A tryptophan, flanked along its helix by glutamates and a glutamine, stood out at this site on MESH1, the metazoan guanosine-3',5'-bis(diphosphate) 3'-pyrophosphohydrolase. A neighbouring helix offered a leucine among lysines and arginines. Nothing was measured in a lab: both the structures and the verdict on each change came from computation.

The target sequence was: MGSEAAQLLEAADFAARKHRQQRRKDPEGTPYINHPIGVARILTHEAGITDIVVLQAALLHDTVEDTDTTLDEVELHFGAQVRRLVEEVTDDKTLPKLERKRLQVEQAPHSSPGAKLVKLADKLYNLRDLNRCTPEGWSEHRVQEYFEWAAQVVKGLQGTNRQLEEALKHLFKQRGLTI

The starting minibinder was: MLTKEEAKKKILDKIDEKFKKYPFTNDFFKKLYKRLKKLKKNYKKIDAEGIERNLGFENLFGDDEELVELYEQLR

Predicted structure:
């Protein structure tokens, strides 16, 4: 296992290749890789996280969910600890959207500390992105409903990282929500 | 081919089935289910906008092709 800088680059390179044809929902179709990099950057620059396992899991957190990547492949390349975190933050796409969103709320308080960090940073990134640029075809009502659901998820993640939780609390307050 | 009234009833009944399939305790989903029950009592007066506003249709059910077809019929 190389230096931590090399380990970060290995995860980023892997994620970039897996997401190479995937785009965000913004009108410009931003390359999807910006999301996992942005989530990892929130963890390092805003939350003070240096744990390489958490940072690699953040870079990889949508690979199993959104690409043909398997958990076994993640384990082979990045080890069992990273595999376990990625598994905790991966929705089961065989379930309907309603159930996946319900499970995110129900499972949040039972997540490991590393998974809670990734989930907090992921929600922070996405909520900021919604404030910056409304996704193609979304109404303001749909954005507000997403914030309301996200607030329920974040309630279950509290007690994990003060900096991330304060940033999220600020965003929720701007929309009339208290966590 | 369903009439609009039949489609209104069917979409709400199918959404109800989805809520019942997996138990929930969280207040967000309990509140949505209460709204669903109110809509079902007066289903003839709903439209697509009312379903979206009350139930968050696109965020929660937008992946279900059958529900989306019913929803689009009500636009």
């Amino acid at each position: 296992m190389g230096s931590e800088a090399a380990q970060l680059l290995e995860a980023a390179d892997f994620a970039a290749r897996k997401h190479r044809q995937q785009r965000r929902k913004d009108p410009e179709g931003t390359p999807y890789i910006n999301h996992p990099i942005g989530v990892a950057r929130i963890l390092t620059h805003e939350a003070g996280i240096t744990d390489i396992v958490v940072l690699q899991a953040a870079l990889l957190h949508d690979t199993v969910e959104d690409t043909d990547t398997t958990l076994d492949e993640v384990e082979l390349h990045f080890g069992a600890q990273v595999r376990r975190l990625v598994e905790e933050v991966t929705d089961d796409k065989t379930l309907p959207k309603l159930e996946r969103k319900r499970l995110q709320v129900e499972q949040a308080p039972h997540s490991s500390p590393g998974a809670k960090l990734v989930k907090l940073a992921d929600k922070l990134y996405n909520l900021r992105d919604l404030n910056r640029c409304t996704p193609e075809g979304w109404s303001e009502h749909r954005v507000q409903e997403y914030f309301e659901w996200a607030a329920q998820v974040v309630k279950g993640l509290q007690g994990t990282n003060r900096q991330l939780e304060e940033a999220l609390k600020h965003l929720f307050k701007q929309r009339g929500l208290t966590i | 081919m369903l009439t609009k009234e039949e489609a209104k009833k069917k979409i709400l009944d199918k959404i109800d089935e989805k809520f019942k399939k997996y138990p929930f305790t969280n207040d967000f989903f309990k509140k949505l289910y209460k709204r669903l029950k109110k809509l079902k009592k007066n289903y003839k007066k709903i439209d697509a906008e009312g379903i979206e506003r009350n139930l968050g249709f696109e965020n929660l059910f937008g992946d279900d092709e059958e529900l989306v077809e019913l929803y689009e019929q009500l636009r």

The binder had 75 residues, so every higher number below, including that tryptophan, Trp149, belongs to the target. Each candidate was built from and compared with the parent, the best design up to that point.

The first candidate combined N59Q and L60Y in a binder loop. Asn59 had hydrogen-bonded to the target's Arg142, while Leu60 lay against Leu98 and Lys101 and made a backbone hydrogen bond with Leu98. Binding-wise, the variant was predicted to be impaired. Tyr60 kept the leucine's contacts, but Gln59 shifted to Lys101 and Glu145, so losing the Arg142 bonds was the likelier cost.

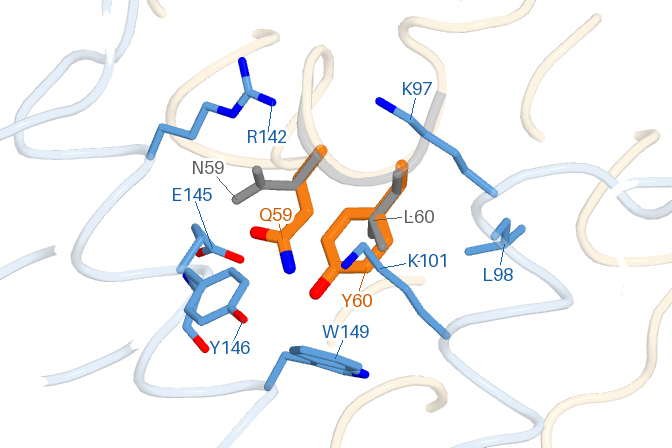
N59Q and L60Y near Leu98, Lys101 and Arg142, with old side chains gray, new ones orange and target residues blue. The close-ups each come from a single predicted structure, whose polar contacts are dashed; only those that persist from model to model count as bonds in the text.

Next came K18E and F28T. Lys18, in the binder's first helix, had only grazed Pro96 and Leu98, whereas Phe28, in the second, rested on Glu145, Glu148, Trp149 and Gln152. The pair was predicted to be highly detrimental to binding. No reliable complex emerged. Threonine probably could not cover the ring's broad patch, though K18E may have contributed.

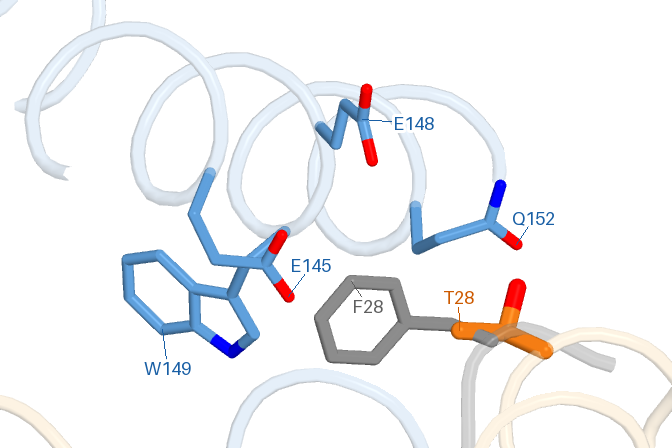
F28T overlaid on the parent's pose, beside Glu145, Glu148, Trp149 and Gln152.

F28H and N59W together replaced the ring against Trp149 and the amide bonded to Arg142. This mutant was expected to bind far less avidly than the parent. His28 retained only Glu148 and Trp149, Trp59 moved to Lys101, Tyr146 and Trp149, and the binder's Glu58 lost its salt bridge to Arg142. A more polar ring and a crowded loop were both plausible causes.

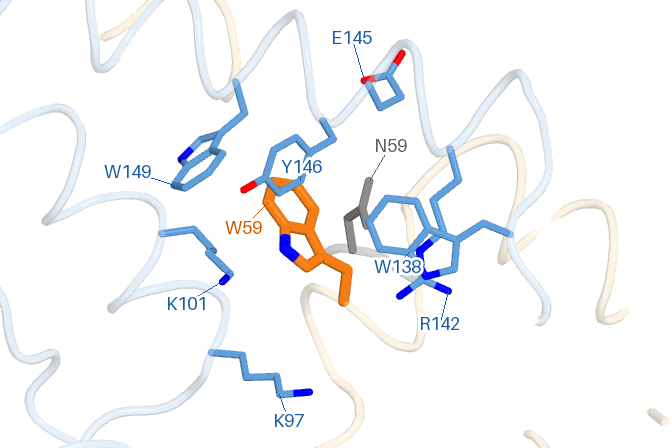
N59W among Lys101, Arg142, Tyr146 and Trp149.

F28L and F29I exchanged adjacent phenylalanines, one facing Trp149 and the other touching Leu98, Lys101, Arg102 and Val105. Predicted binding was severely impaired, and the binder could not be placed with confidence. Aliphatic side chains preserve hydrophobicity but lack a flat face, which may have mattered at one of these positions or both.

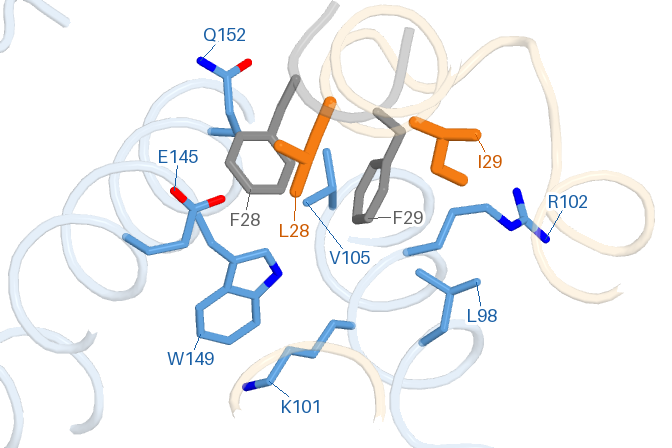
F28L and F29I overlaid on the parent's pose, near Leu98, Arg102 and Trp149.

L60D and F61V altered two loop residues that both leaned on the target's Leu98. Applied to this binder, they were predicted to be very harmful. The docking became uncertain, perhaps because a charge and a smaller side chain together stripped Leu98 of its nonpolar cover.

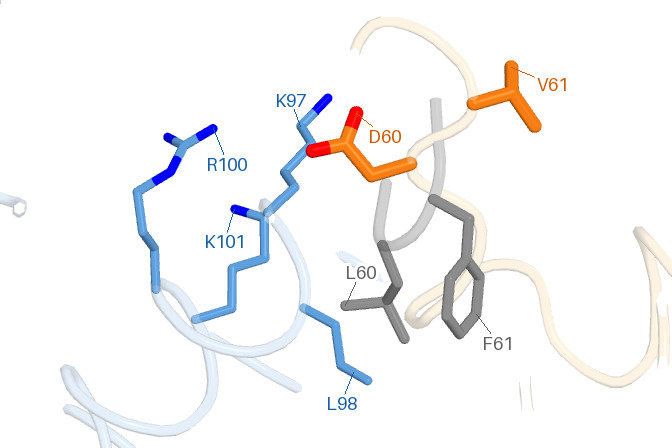
L60D and F61V overlaid on the parent's pose, near Lys97, Leu98 and Lys101.

Another candidate paired F24E with L60F. Phe24 had lain against Arg102, and Leu60 against Leu98 and Lys101. The mutant was expected to bind much less avidly than the parent. Phe60 kept the old contacts and reached Trp149, but Glu24 scarcely met Arg102. Opposite charge seemed a poor substitute for a ring beside that arginine, although neither replacement was tested alone.

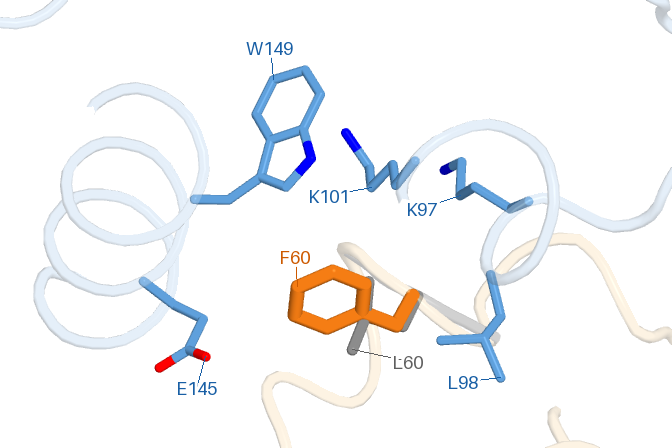
L60F beside Leu98, Lys101 and Trp149.

N59Y changed only the asparagine bonded to Arg142. Binding-wise, the variant was computed to be impaired. Tyr59 touched Lys101, Arg142 and Tyr146 but formed no hydrogen bond to the arginine, and the binder's Phe29 lost Val105. Extra bulk apparently did not compensate for what the compact amide had supplied.

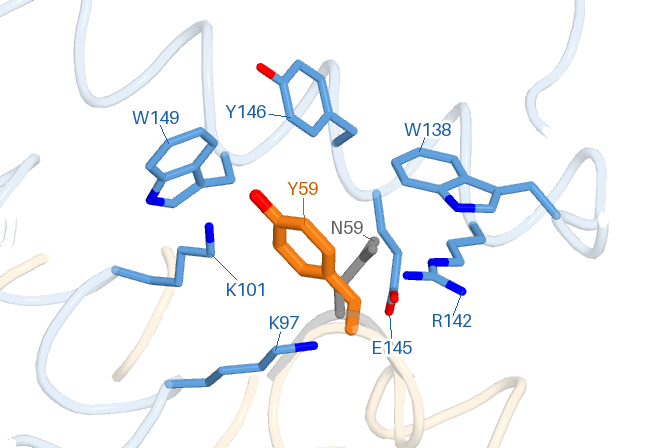
N59Y among Lys101, Arg142 and Tyr146.

D63N concerned a loop aspartate that sat against Lys97 and hydrogen-bonded to its backbone. The replacement was predicted to be strongly detrimental, leaving no trustworthy arrangement of the two proteins. Asparagine is nearly the same shape, so the charge probably mattered: a carboxylate is a stronger hydrogen-bond acceptor and suits this basic stretch of the target.

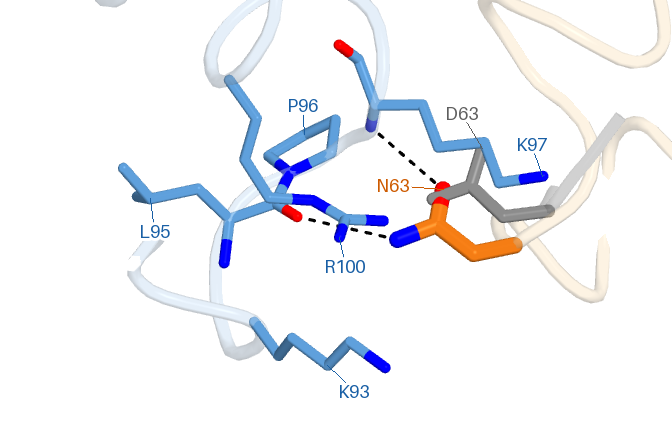
D63N near Pro96, Lys97 and Arg100.

F28V, on its own, replaced the ring spanning Glu145, Glu148, Trp149 and Gln152. The mutant was expected to bind far less avidly than the parent. Its placement was unresolved, and here the damage belonged to position 28 alone. A short, branched side chain presumably could not fill the space against Trp149.

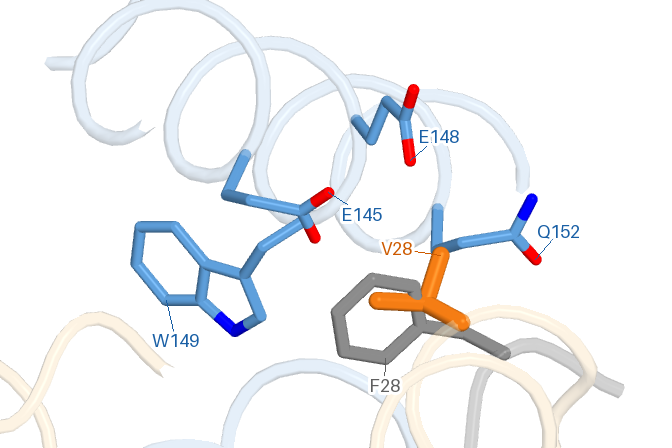
F28V facing Glu145, Glu148, Trp149 and Gln152.

R53H lay in the binder's third helix, where Arg53 touched His141 and hydrogen-bonded to it through the backbone. Predicted binding was essentially unchanged, and the parent was retained. His53 made the same contacts, as one might expect when a bond uses main-chain atoms.

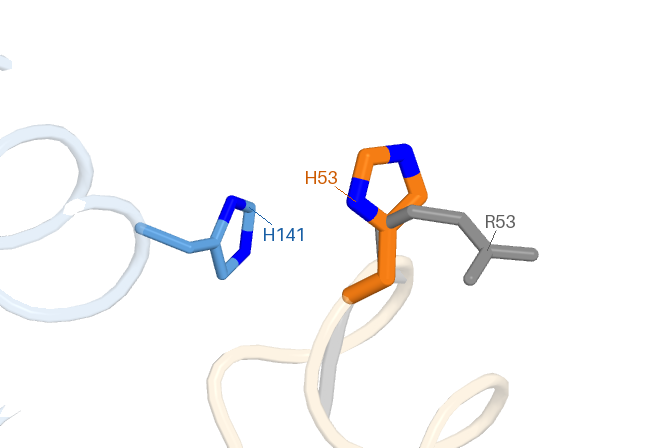
R53H beside His141.

N59I and L60F replaced the loop's partner for Arg142 and the adjacent leucine against Leu98. Together they were predicted to be highly detrimental, and no dependable complex was modelled. Isoleucine cannot hydrogen-bond through its side chain, which fitted the earlier losses at position 59, but Phe60 could have shared the blame.

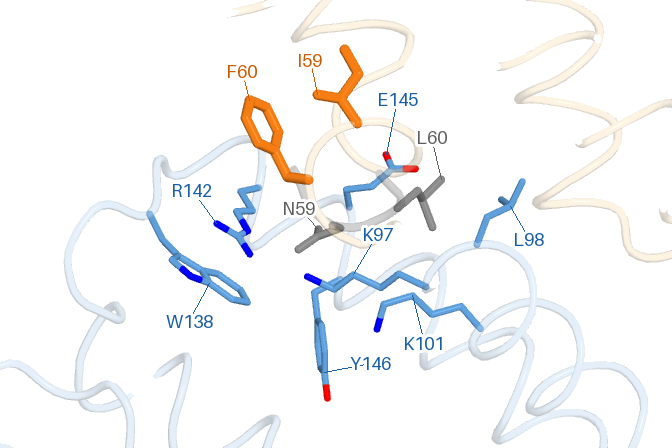
N59I and L60F overlaid on the parent's pose, near Leu98, Lys101 and Arg142.

L60Y was then made alone, at the leucine touching Leu98 and Lys101. The mutant was expected to bind more avidly than the parent, and took its place. Tyr60 preserved the backbone bond to Leu98 and extended to Trp149, although the binder's Asn26 lost Val105 and Gln152. The ring probably helped by bridging the two target helices, but Phe60 had reached as far, so the hydroxyl may also have mattered. This result pointed to N59Q as the first candidate's liability.

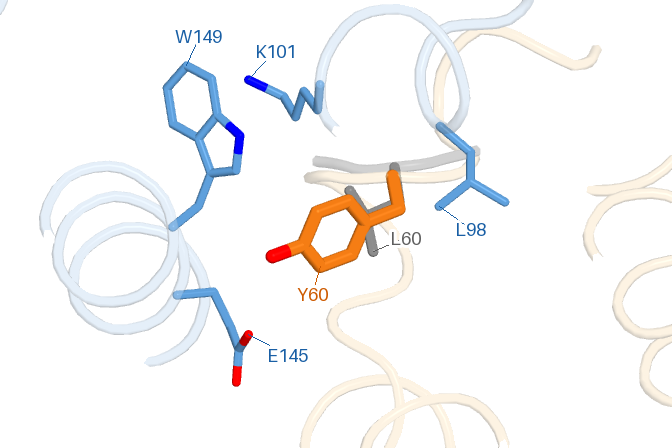
L60Y among Leu98, Lys101, Glu145 and Trp149.

G62D and E65P followed. Gly62 had merely brushed Lys97, and Glu65, in the binder's fourth helix, had no steady target contact. Binding-wise, the variant was predicted to be improved, and it became the parent. Asp62 formed salt bridges with Lys97 and Arg142, while Pro65 stayed clear of the target. The new charge pairing was the obvious explanation, though proline might also have steadied the binder's helix start.

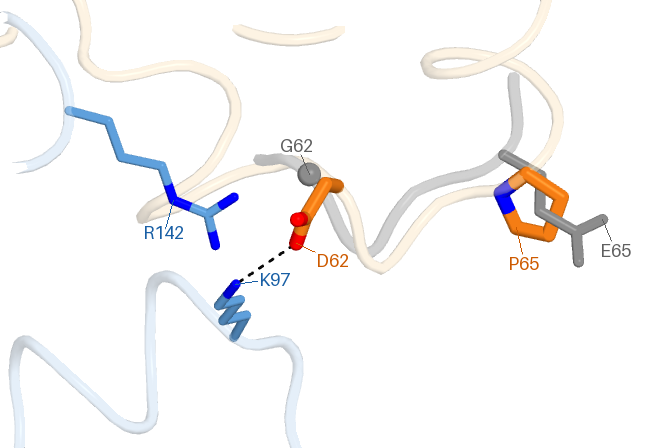
G62D and E65P, shown with Lys97 and Arg142.

K18L and E58Y replaced a lysine that skimmed Leu98 and a glutamate that salt-bridged to Arg142 and made backbone bonds to it and Lys97. The pair was predicted to be beneficial and was carried forward. Leu18 settled against Pro96, and Tyr58 lay against Arg142, keeping only the Lys97 backbone bond. With Asp62 available to pair with the arginine, the glutamate may have become dispensable, but the gain could have come from either replacement.

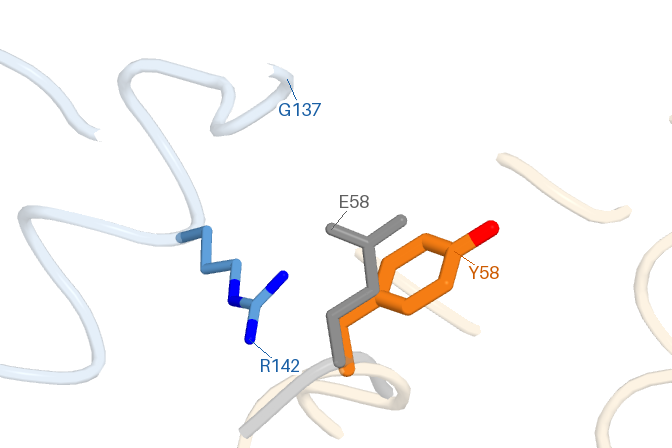
E58Y near Gly137 and Arg142.

F29L came with E52D. Phe29 now touched Leu98, Arg102 and Val105, and Glu52 made a backbone hydrogen bond to His141. The mutant was expected to bind far less avidly than the parent. Leu29 lost Val105, Asp52 gave up His141 and only grazed Ser139, and Phe28 lost Glu148. New polar contacts formed elsewhere, yet the broken His141 bond may have outweighed them.

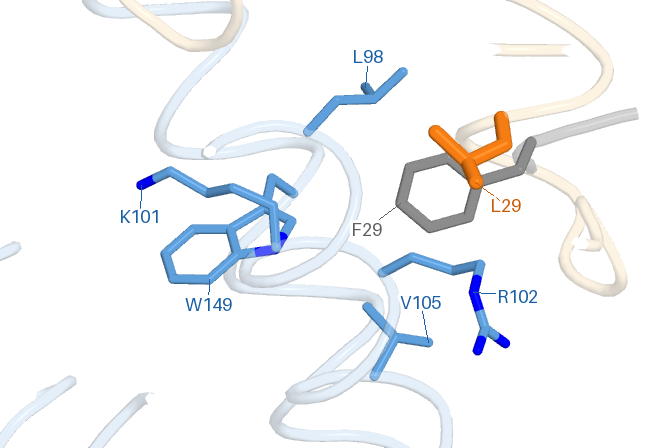
F29L near Leu98, Arg102 and Val105.

F19Y and D63L altered a first-helix ring resting on Leu98 and the aspartate bonded to the Lys97 backbone. Binding was computed to be severely impaired, with no convincing placement. Given the D63N result, removing the carboxylate could have been enough, so the effect of Tyr19 remained unknown.

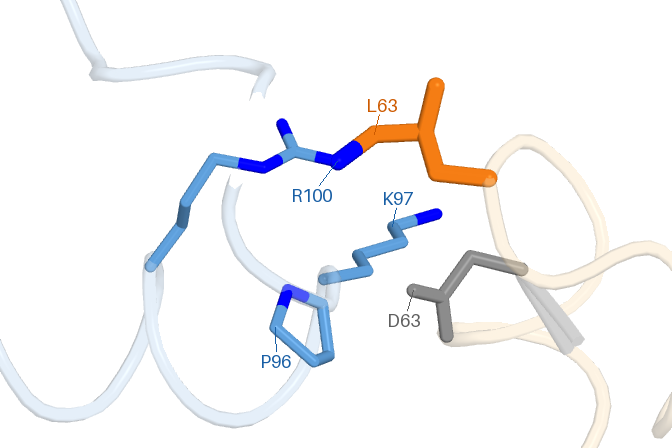
D63L near Pro96, Lys97 and Arg100.

F29I was tested singly, replacing the ring against Leu98, Arg102 and Val105. It was predicted to be roughly neutral and was not adopted. Ile29 held Leu98 and Arg102, while the binder's Leu18 gained Leu98 and Thr25 bonded to Arg102, perhaps in compensation. This cast suspicion on F28L in the earlier pairing, although the parent had since changed.

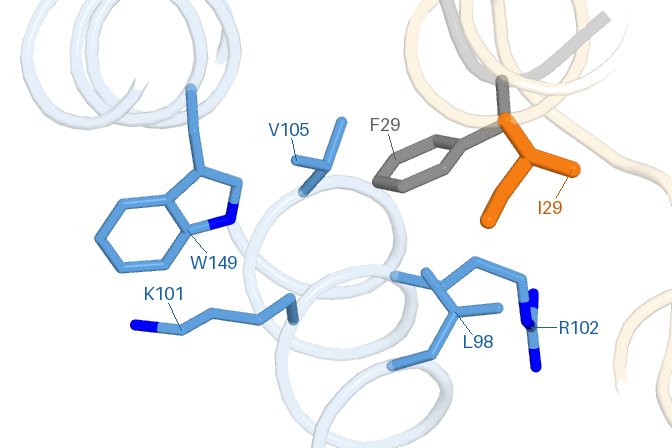
F29I near Leu98, Arg102 and Val105.

F29V put a still smaller side chain at the same contact with Leu98, Arg102 and Val105. The mutant was expected to bind about as well as the parent, which stayed in place. Val29 touched only Arg102, and Leu18 and Thr25 again added contacts. Such tolerance suggested, without proving, that E52D had been the costlier partner of F29L.

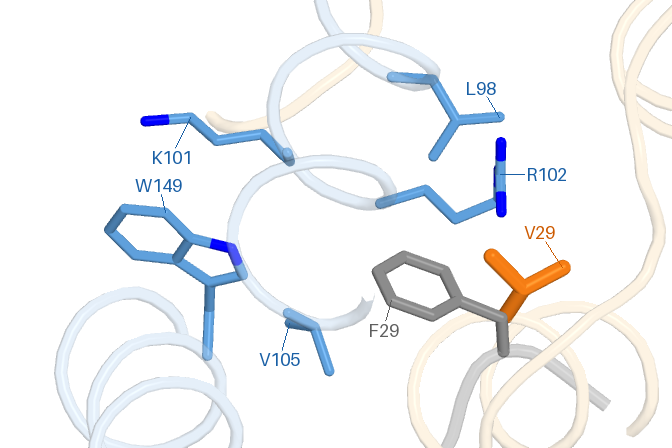
F29V near Leu98, Arg102 and Val105.

The best design overall carried K18L, E58Y, L60Y, G62D and E65P. It was predicted to bind far better than the start, with a confidently modelled interface in which Tyr60 also hydrogen-bonded to Glu145.

Its sequence was: MLTKEEAKKKILDKIDELFKKYPFTNDFFKKLYKRLKKLKKNYKKIDAEGIERNLGFYNYFDDDPELVELYEQLR

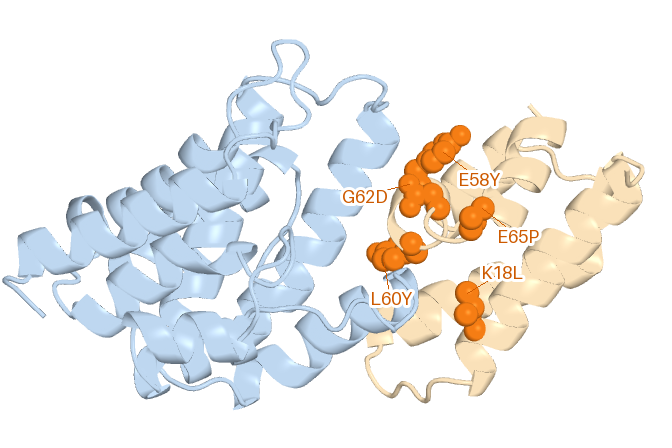
The final complex, with the target pale blue, the binder pale orange and side chains that differ from the start as orange spheres.

The predictions favored a binder that held both target helices. Against Trp149, position 28 was best left as phenylalanine, since every candidate that replaced it fared far worse. Leu98 was surrounded by nonpolar surface from Phe19, Phe29, Tyr60 and Phe61, and tyrosine at 60 was the one isolated gain. The basic Lys97 and Arg142 appeared to want carboxylates, above all Asp63 and probably Asp62. Leu18 against Pro96 and Tyr58 against Arg142 were favored as a pair.

Asparagine remained the preferred residue at 59, although in the final model it touched Lys101 and Glu145 rather than Arg142, so its compact size may have mattered as much as its bonds. Position 29 accepted isoleucine or valine, and position 53 accepted histidine. The predictions argued against shrinking Phe28, neutralizing Asp63 or enlarging Asn59 and, less certainly because the replacements came in pairs, against acids at 24 or 60 and shortening Glu52.